# Single substitutions in a minibinder against a ChrR-like cupin domain

The binder covers a mixed surface of loops, short stretches of strand and one side of a helix on its target, a ChrR-like cupin domain-containing protein. Histidines, prolines and glycines are prominent in this patch, alongside aliphatic and acidic side chains. Nothing here has been tested at the bench: all structures and all effects on binding are computed.

Target sequence: MTAPVSPGMIRTKTGVPLPLVALPQDDLLTVNIDEIPLLEHAMGPGIHIQPLRLDPEKGQVVLMATMAPGCLLPVHYHTGTAEVWTFSGCWKYAEYPDQPQVAGSYLYEPGGSVHTFYCPEDNTEDTVVLLWMEGAQIGFNQDGTLHSINDATSIQHVTETVAVAQGTGPVGYIHGGSAGVIKS

Starting binder, 71 residues: SDDEEFDISEYSREELIELIAELFDELGMDVDSPETKELIEKAVNYLEAMAPFAKYYSLAELKTLVRNYAR

Predicted structure:
């Protein structure tokens, strides 16, 4: 291993400087999922989460969700992209009943999409997904009134609320965005 | 029906306890036992804590909540 370099100067293994200016980076930002407490029911009954990165300024959400059989996200509109990688279990959009999402499924949803997410009641295991989302999920009640808004900001507050209720202490997800405008 | 929606902000804590206890009773749990009373309290505390973020729940959602606590 070569000696540490000044900010912006990186060398090849044989010592040759790269013709670029790099981020002065001393470490990696890593979240190990087993170190994030399961925040129970944080996105609705039976929908537990472990946030990995929440960035209010960019409106970005990265989280693992563990979802019980029978759970439901009421009909909602996406203002930005949602991407879902399914590791176990099964979930569906009610509007596309013949297209179940199962282990190995990757789903891309563009902004402007509208759907109702659920896990079948007859699932024999919890459904585990990674959600990558930009913008917000805006949920509606059956009479068309506002049910909820889930975005990076609201999920930060829900995380804090649930963590306090559970007595888990600080949740170690990666903070983005507004952290740079708030002095510690 | 399971699609029936509840505006939990219109319920007192005592009314939420009665609603949630009924759902645990439907699962066959002894609502007078200390173990079930603790689960009822957890579910009611959750609903009260989450009210700023969402206050409408379907009966199906409340059944999912109760079933998950019962596991």
């Amino acid at each position: 291993m070569t000696a540490p370099v000044s900010p912006g100067m990186i060398r090849t293994k044989t010592g040759v400087p790269l013709p670029l200016v790099a981020l002065p980076q001393d470490d990696l930002l890593t979240v190990n999922i087993d170190e994030i407490p399961l925040l129970e029911h944080a996105m609705g009954p039976g929908i537990h989460i472990q946030p990995l990165r929440l960035d209010p300024e960019k409106g970005q959400v990265v989280l693992m969700a563990t979802m019980a059989p029978g759970c439901l996200l009421p009909v909602h509109y996406h203002t930005g992209t949602a991407e879902v990688w399914t590791f176990s279990g099964c979930w569906k959009y009610a509007e596309y009943p013949d297209q179940p999402q199962v282990a190995g499924s990757y789903l891309y949803e563009p902004g402007g999409s509208v759907h109702t997410f659920y896990c079948p009641e007859d699932n024999t295991e919890d459904t585990v997904v990674l959600l990558w989302m930009e913008g917000a999920q805006i949920g509606f009640n059956q009479d068309g009134t506002l049910h909820s808004i889930n975005d990076a900001t609201s999920i930060q507050h829900v995380t804090e609320t649930v963590a306090v209720a559970q007595g888990t202490g600080p949740v170690g997800y990666i903070h983005g965005g507004s952290a740079g405008v708030i002095k510690s | 029906s399971d699609d029936e929606e509840f505006d939990i902000s219109e319920y007192s804590r005592e009314e939420l306890i009665e609603l949630i206890a009924e759902l645990f009773d439907e699962l066959g749990m002894d609502v007078d036992s200390p173990e079930t009373k603790e689960l009822i309290e957890k579910a009611v505390n959750y609903l009260e804590a989450m009210a700023p973020f969402a206050k409408y729940y379907s009966l199906a959602e409340l059944k999912t909540l109760v079933r998950n606590y019962a596991r």

The binder meets this surface mainly through its second and third helices and the loop between them, with further contacts near both ends of its chain. Each candidate carries one substitution and is compared with the parent, meaning the best design up to that point.

## 1. Y69Q

Carrying Y69Q, the binder is predicted to interact far more weakly with the target than the parent does. In the parent, Y69 in the third helix rests against target H41. With glutamine there, no reliable bound arrangement emerges, so new contacts cannot be assigned. A flexible amide is probably a poor stand-in for the broad tyrosine ring beside this histidine. The parent is kept.

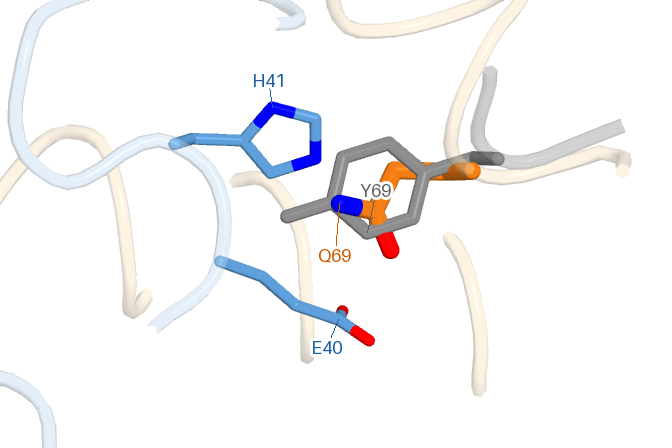
Y69Q near target E40 and H41, with the old side chain in gray, the new one in orange and target residues in blue. The close-ups each come from a single predicted structure, whose polar contacts are dashed; the text follows the consensus of the predictions, so the two can differ.

## 2. N68L

As far as predicted binding goes, N68L is detrimental. Binder N68, in the third helix, lies against target H41 and hydrogen-bonds to target H48. Leucine keeps the H41 contact and reaches target A68, but cannot form the hydrogen bond.

Nearby, binder T64 loses its packing and hydrogen bond with target G70 and meets P45 instead. Binder E61 leaves target L72, while binder R67 gains a hydrogen bond to the target's P69 backbone. The asparagine may therefore help to seat the helix, and it stays.

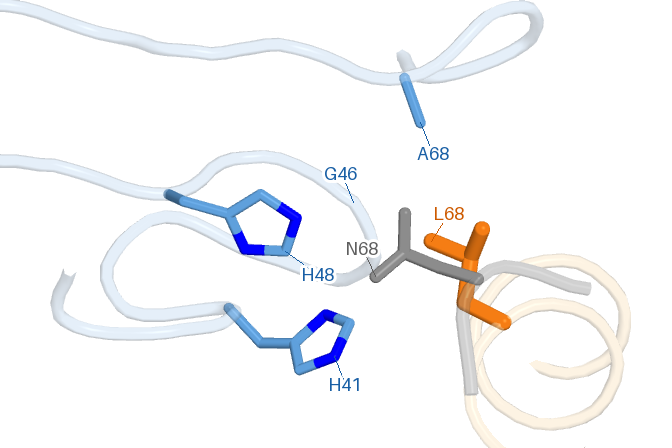
N68L with target H41, G46, H48 and A68.

## 3. E5I

Predicted binding remains comparable after E5I. In the binder's N-terminal loop, E5 packs against target Q142 and hydrogen-bonds to its backbone, whereas isoleucine only grazes target N141. Binder E61 also loses target L72, and binder R67 loses its salt bridge to target E121. These contacts appear to contribute little, and the parent is unchanged.

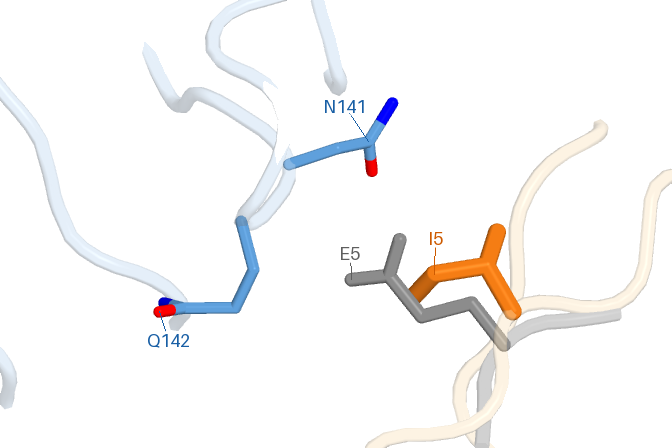
E5I beside target N141 and Q142.

## 4. E5S

The binder bearing E5S is expected to hold the target about as well as the parent. The short serine gives up the Q142 contacts and merely brushes target N141 and H147. Binder Y56 gains packing against H147, and binder E61 again leaves target L72. Since a small polar residue and a hydrophobic one are both tolerated, position 5 seems to bear little load. E5 is retained.

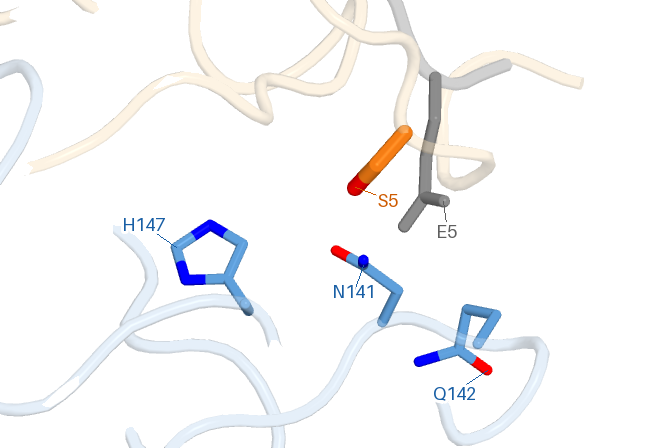
E5S with target N141, Q142 and H147.

## 5. Y57E

Here Y57E sharply lowers predicted binding. Binder Y57, in the loop between the second and third helices, lies against target P45. Glutamate touches the same proline, so a change of partner does not explain the loss. Aromatic rings stack favorably on proline rings, and the missing aromatic face is a plausible cause. The substitution is dropped.

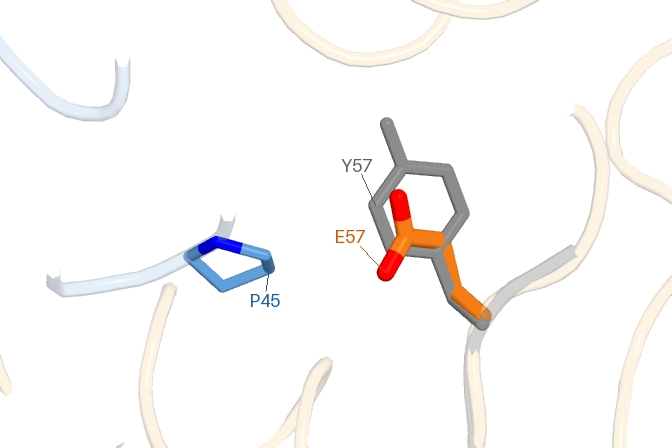
Y57E against target P45.

## 6. T64V

The computed verdict on T64V is improved binding. Binder T64, in the third helix, packs against target G70 and C71 and hydrogen-bonds to the G70 backbone. Valine has nearly the same branched shape, with a methyl in place of the hydroxyl, and keeps the packing without the bond.

A partly buried hydroxyl must shed water, a cost that its hydrogen bond may not repay, so a nonpolar group could suit this spot better. Valine also tends to sit somewhat more comfortably in a helix. This candidate becomes the parent.

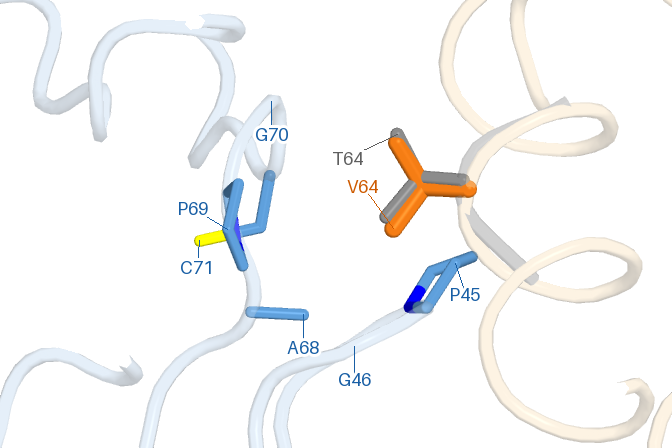
T64V with target P45, G46, A68, P69, G70 and C71.

## 7. E5Q

With E5Q, the modelled interaction roughly matches that of the parent, which now contains V64. In this parent, E5 packs against target N141 and Q142 and hydrogen-bonds to the Q142 backbone. Glutamine preserves the bond and the N141 contact but loses the packing on Q142. The negative charge appears dispensable, yet removing it brings no advantage, so E5 stays.

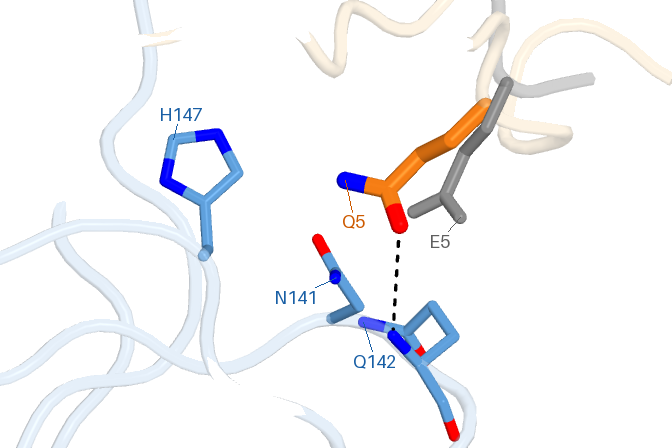
E5Q near target N141, Q142 and H147.

## 8. Y69H

For predicted binding to the target, Y69H is highly detrimental. Histidine lies against target H41 just as tyrosine does, so the contacts alone do not account for the drop. Taken with Y69Q, the result suggests that the site needs the larger, more hydrophobic ring of tyrosine, or the reach of its hydroxyl. An aromatic ring as such is not enough, and Y69 is kept.

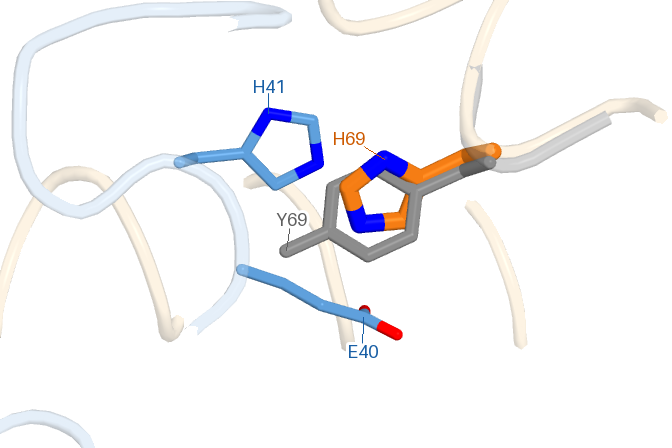
Y69H beside target E40 and H41.

## 9. F53K

Modelled binding deteriorates after F53K. Binder F53, in the second helix, rests on H157, V158 and T161 of the target helix. Lysine makes only glancing contact with target H147, S154 and V158. A narrow chain with a charged tip probably cannot cover this partly nonpolar patch as a flat ring does. The parent stands.

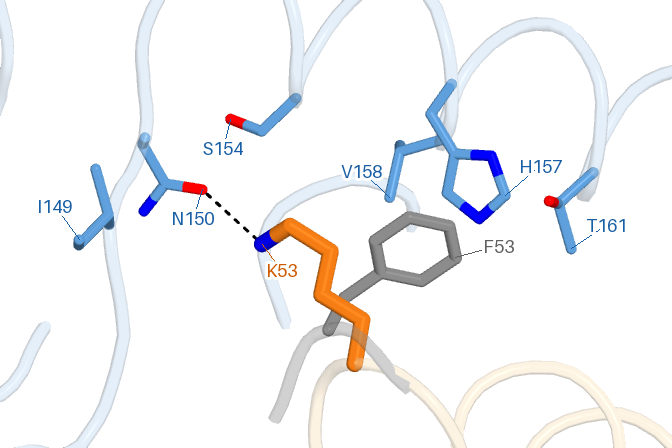
F53K with target I149, N150, S154, H157, V158 and T161.

## 10. R71L

The binder bearing R71L is predicted to stick to the target far worse than the parent. R71, the binder's C-terminal residue, forms a salt bridge with target D126. Leucine has no charge to offer the aspartate, and the candidate yields no dependable binding pose. The ion pair may anchor the end of the third helix, although this cannot be confirmed without a pose to compare. R71 is retained.

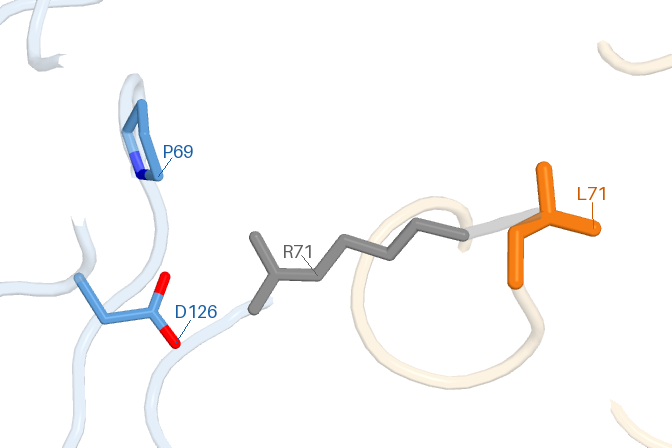
R71L, laid onto the parent's pose, with target P69 and D126.

## 11. E61Q

Here E61Q raises predicted binding. Position 61, in the binder's third helix, packs against target P45 both before and after the change, so no new contact explains the gain. Glutamine keeps the length of glutamate but drops its charge. A neutral amide may be easier to place beside nonpolar P45 and nearby L72, which offer a carboxylate no counter-charge. The candidate, carrying V64 and Q61, becomes the parent.

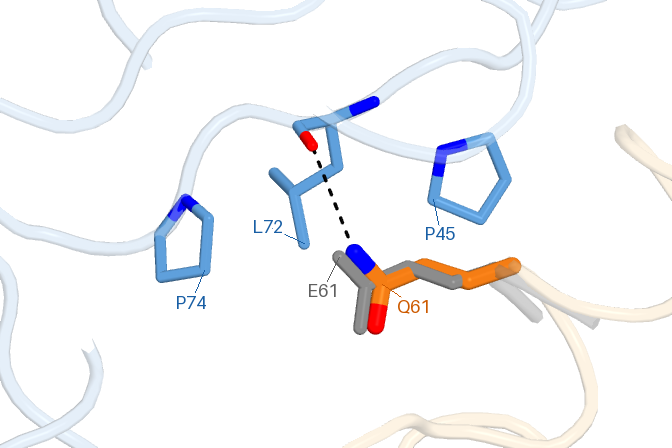
E61Q with target P45, L72 and P74.

## 12. Y57L

The verdict on Y57L is greatly reduced predicted binding. Leucine, like tyrosine, touches target P45, and elsewhere binder E5 loses its contact with target N141. Because a nonpolar replacement fares poorly just as glutamate does, charge alone cannot explain the sensitivity of this position. Both results fit a need for the tyrosine ring against the proline, though a role for the hydroxyl is not excluded. Y57 stays.

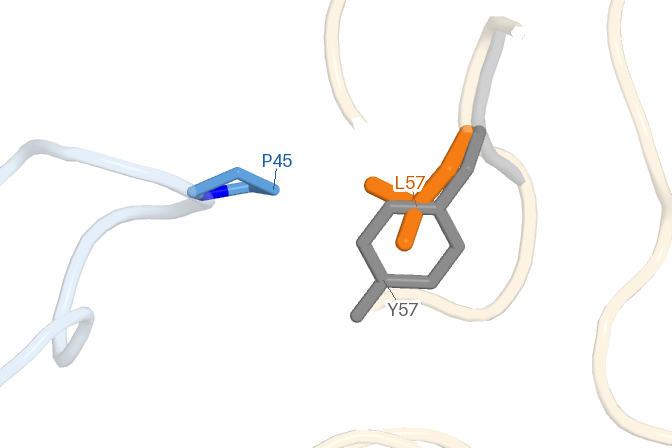
Y57L against target P45.

## 13. Y56F

Carrying Y56F, the binder forms a computed interaction on a par with the parent's. Binder Y56, in the loop after the second helix, packs against target N141 and hydrogen-bonds through its own backbone to target H147. Phenylalanine preserves both interactions, neither of which appears to need the hydroxyl. The substitution is not carried forward.

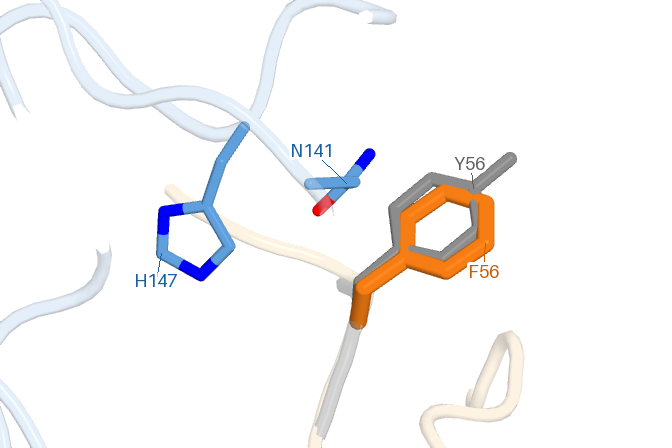
Y56F with target N141 and H147.

## 14. F53Y

In terms of expected binding, F53Y is neutral. Tyrosine keeps the packing of phenylalanine on target H157, V158 and T161, and adds hydrogen bonds to T161 and the H157 backbone. These may only compensate for the water stripped from the hydroxyl. Together with F53K, this points to ring packing as the useful feature. The parent keeps F53.

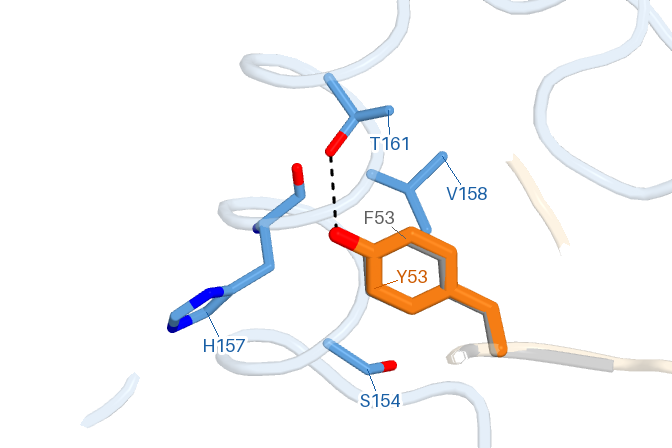
F53Y over target S154, H157, V158 and T161.

## 15. Y56K

Predicted binding stays at about the same level after Y56K. Lysine still packs against target N141 and forms a salt bridge with target D143, but the backbone hydrogen bond to H147 is lost. Binder A54 gains packing against H147. The gains and losses may cancel, or this position may simply contribute little. Unlike its neighbor Y57, Y56 seems not to need its ring. The parent is unchanged.

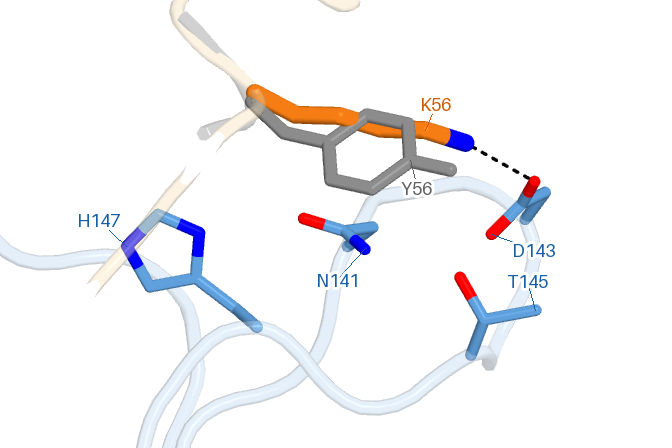
Y56K with target N141, D143, T145 and H147.

## 16. Q61N

The binder bearing Q61N is modelled to engage the target about as well as the parent. The shorter asparagine only skims target P45 and L72, where glutamine packs against P45. That it performs similarly supports the inference that losing the negative charge matters more at position 61 than close packing does. Q61 is retained.

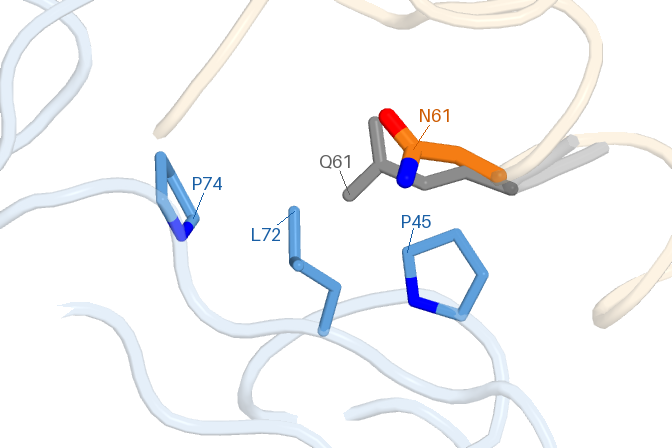
Q61N near target P45, L72 and P74.

## 17. A54G

Here A54G keeps predicted binding steady. Binder A54, in the loop just past the second helix, makes marginal contact with target H147 and S148, and glycine retains only a faint contact with H147. Binder M50 gains packing against target A42. The alanine methyl seems to add little to the interface, and the parent is kept.

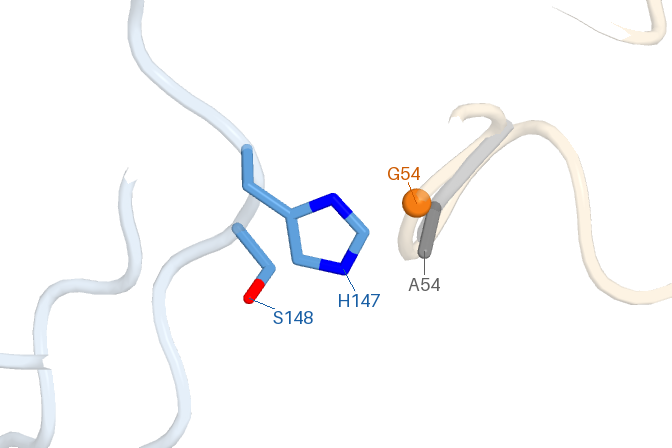
A54G beside target H147 and S148.

## The resulting design

The best design is candidate 11, which combines T64V and E61Q. Its interface is modelled with confidence, and it is predicted to bind far better than the starting design.

Final binder: SDDEEFDISEYSREELIELIAELFDELGMDVDSPETKELIEKAVNYLEAMAPFAKYYSLAQLKVLVRNYAR

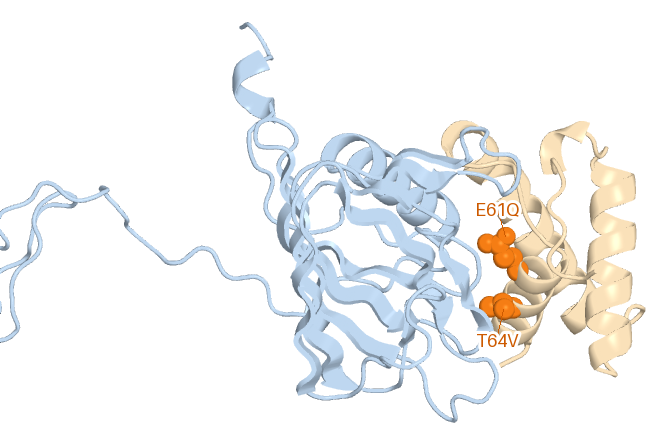
The whole final complex, with the target in pale blue, the binder in pale orange and the substituted side chains V64 and Q61 as orange spheres.

## What this target wants from a binder

The predictions favor tyrosine at binder position 69 against target H41, tyrosine at 57 against target P45, and arginine at 71 paired with target D126. Every replacement tried at these positions carries a large predicted penalty, even when the contact persists. They also favor phenylalanine or tyrosine at 53 on the target helix, and asparagine at 68, where it can hydrogen-bond to target H48. Binder Y46, M50 and L65 also contact the target, but their importance is untested.

Along the third helix, the computed gains come from lowering polarity while preserving shape: valine at 64 against target G70 and C71, and a neutral amide at 61 near target P45. Positions 5, 54 and 56 tolerate all the substitutions tried.

The models argue against smaller replacements for Y57 and Y69, lysine at 53, a negative charge at 61, and leucine in place of the polar residues at 68 and 71. An added hydrogen bond or salt bridge is not in itself a sign of stronger predicted binding on this surface.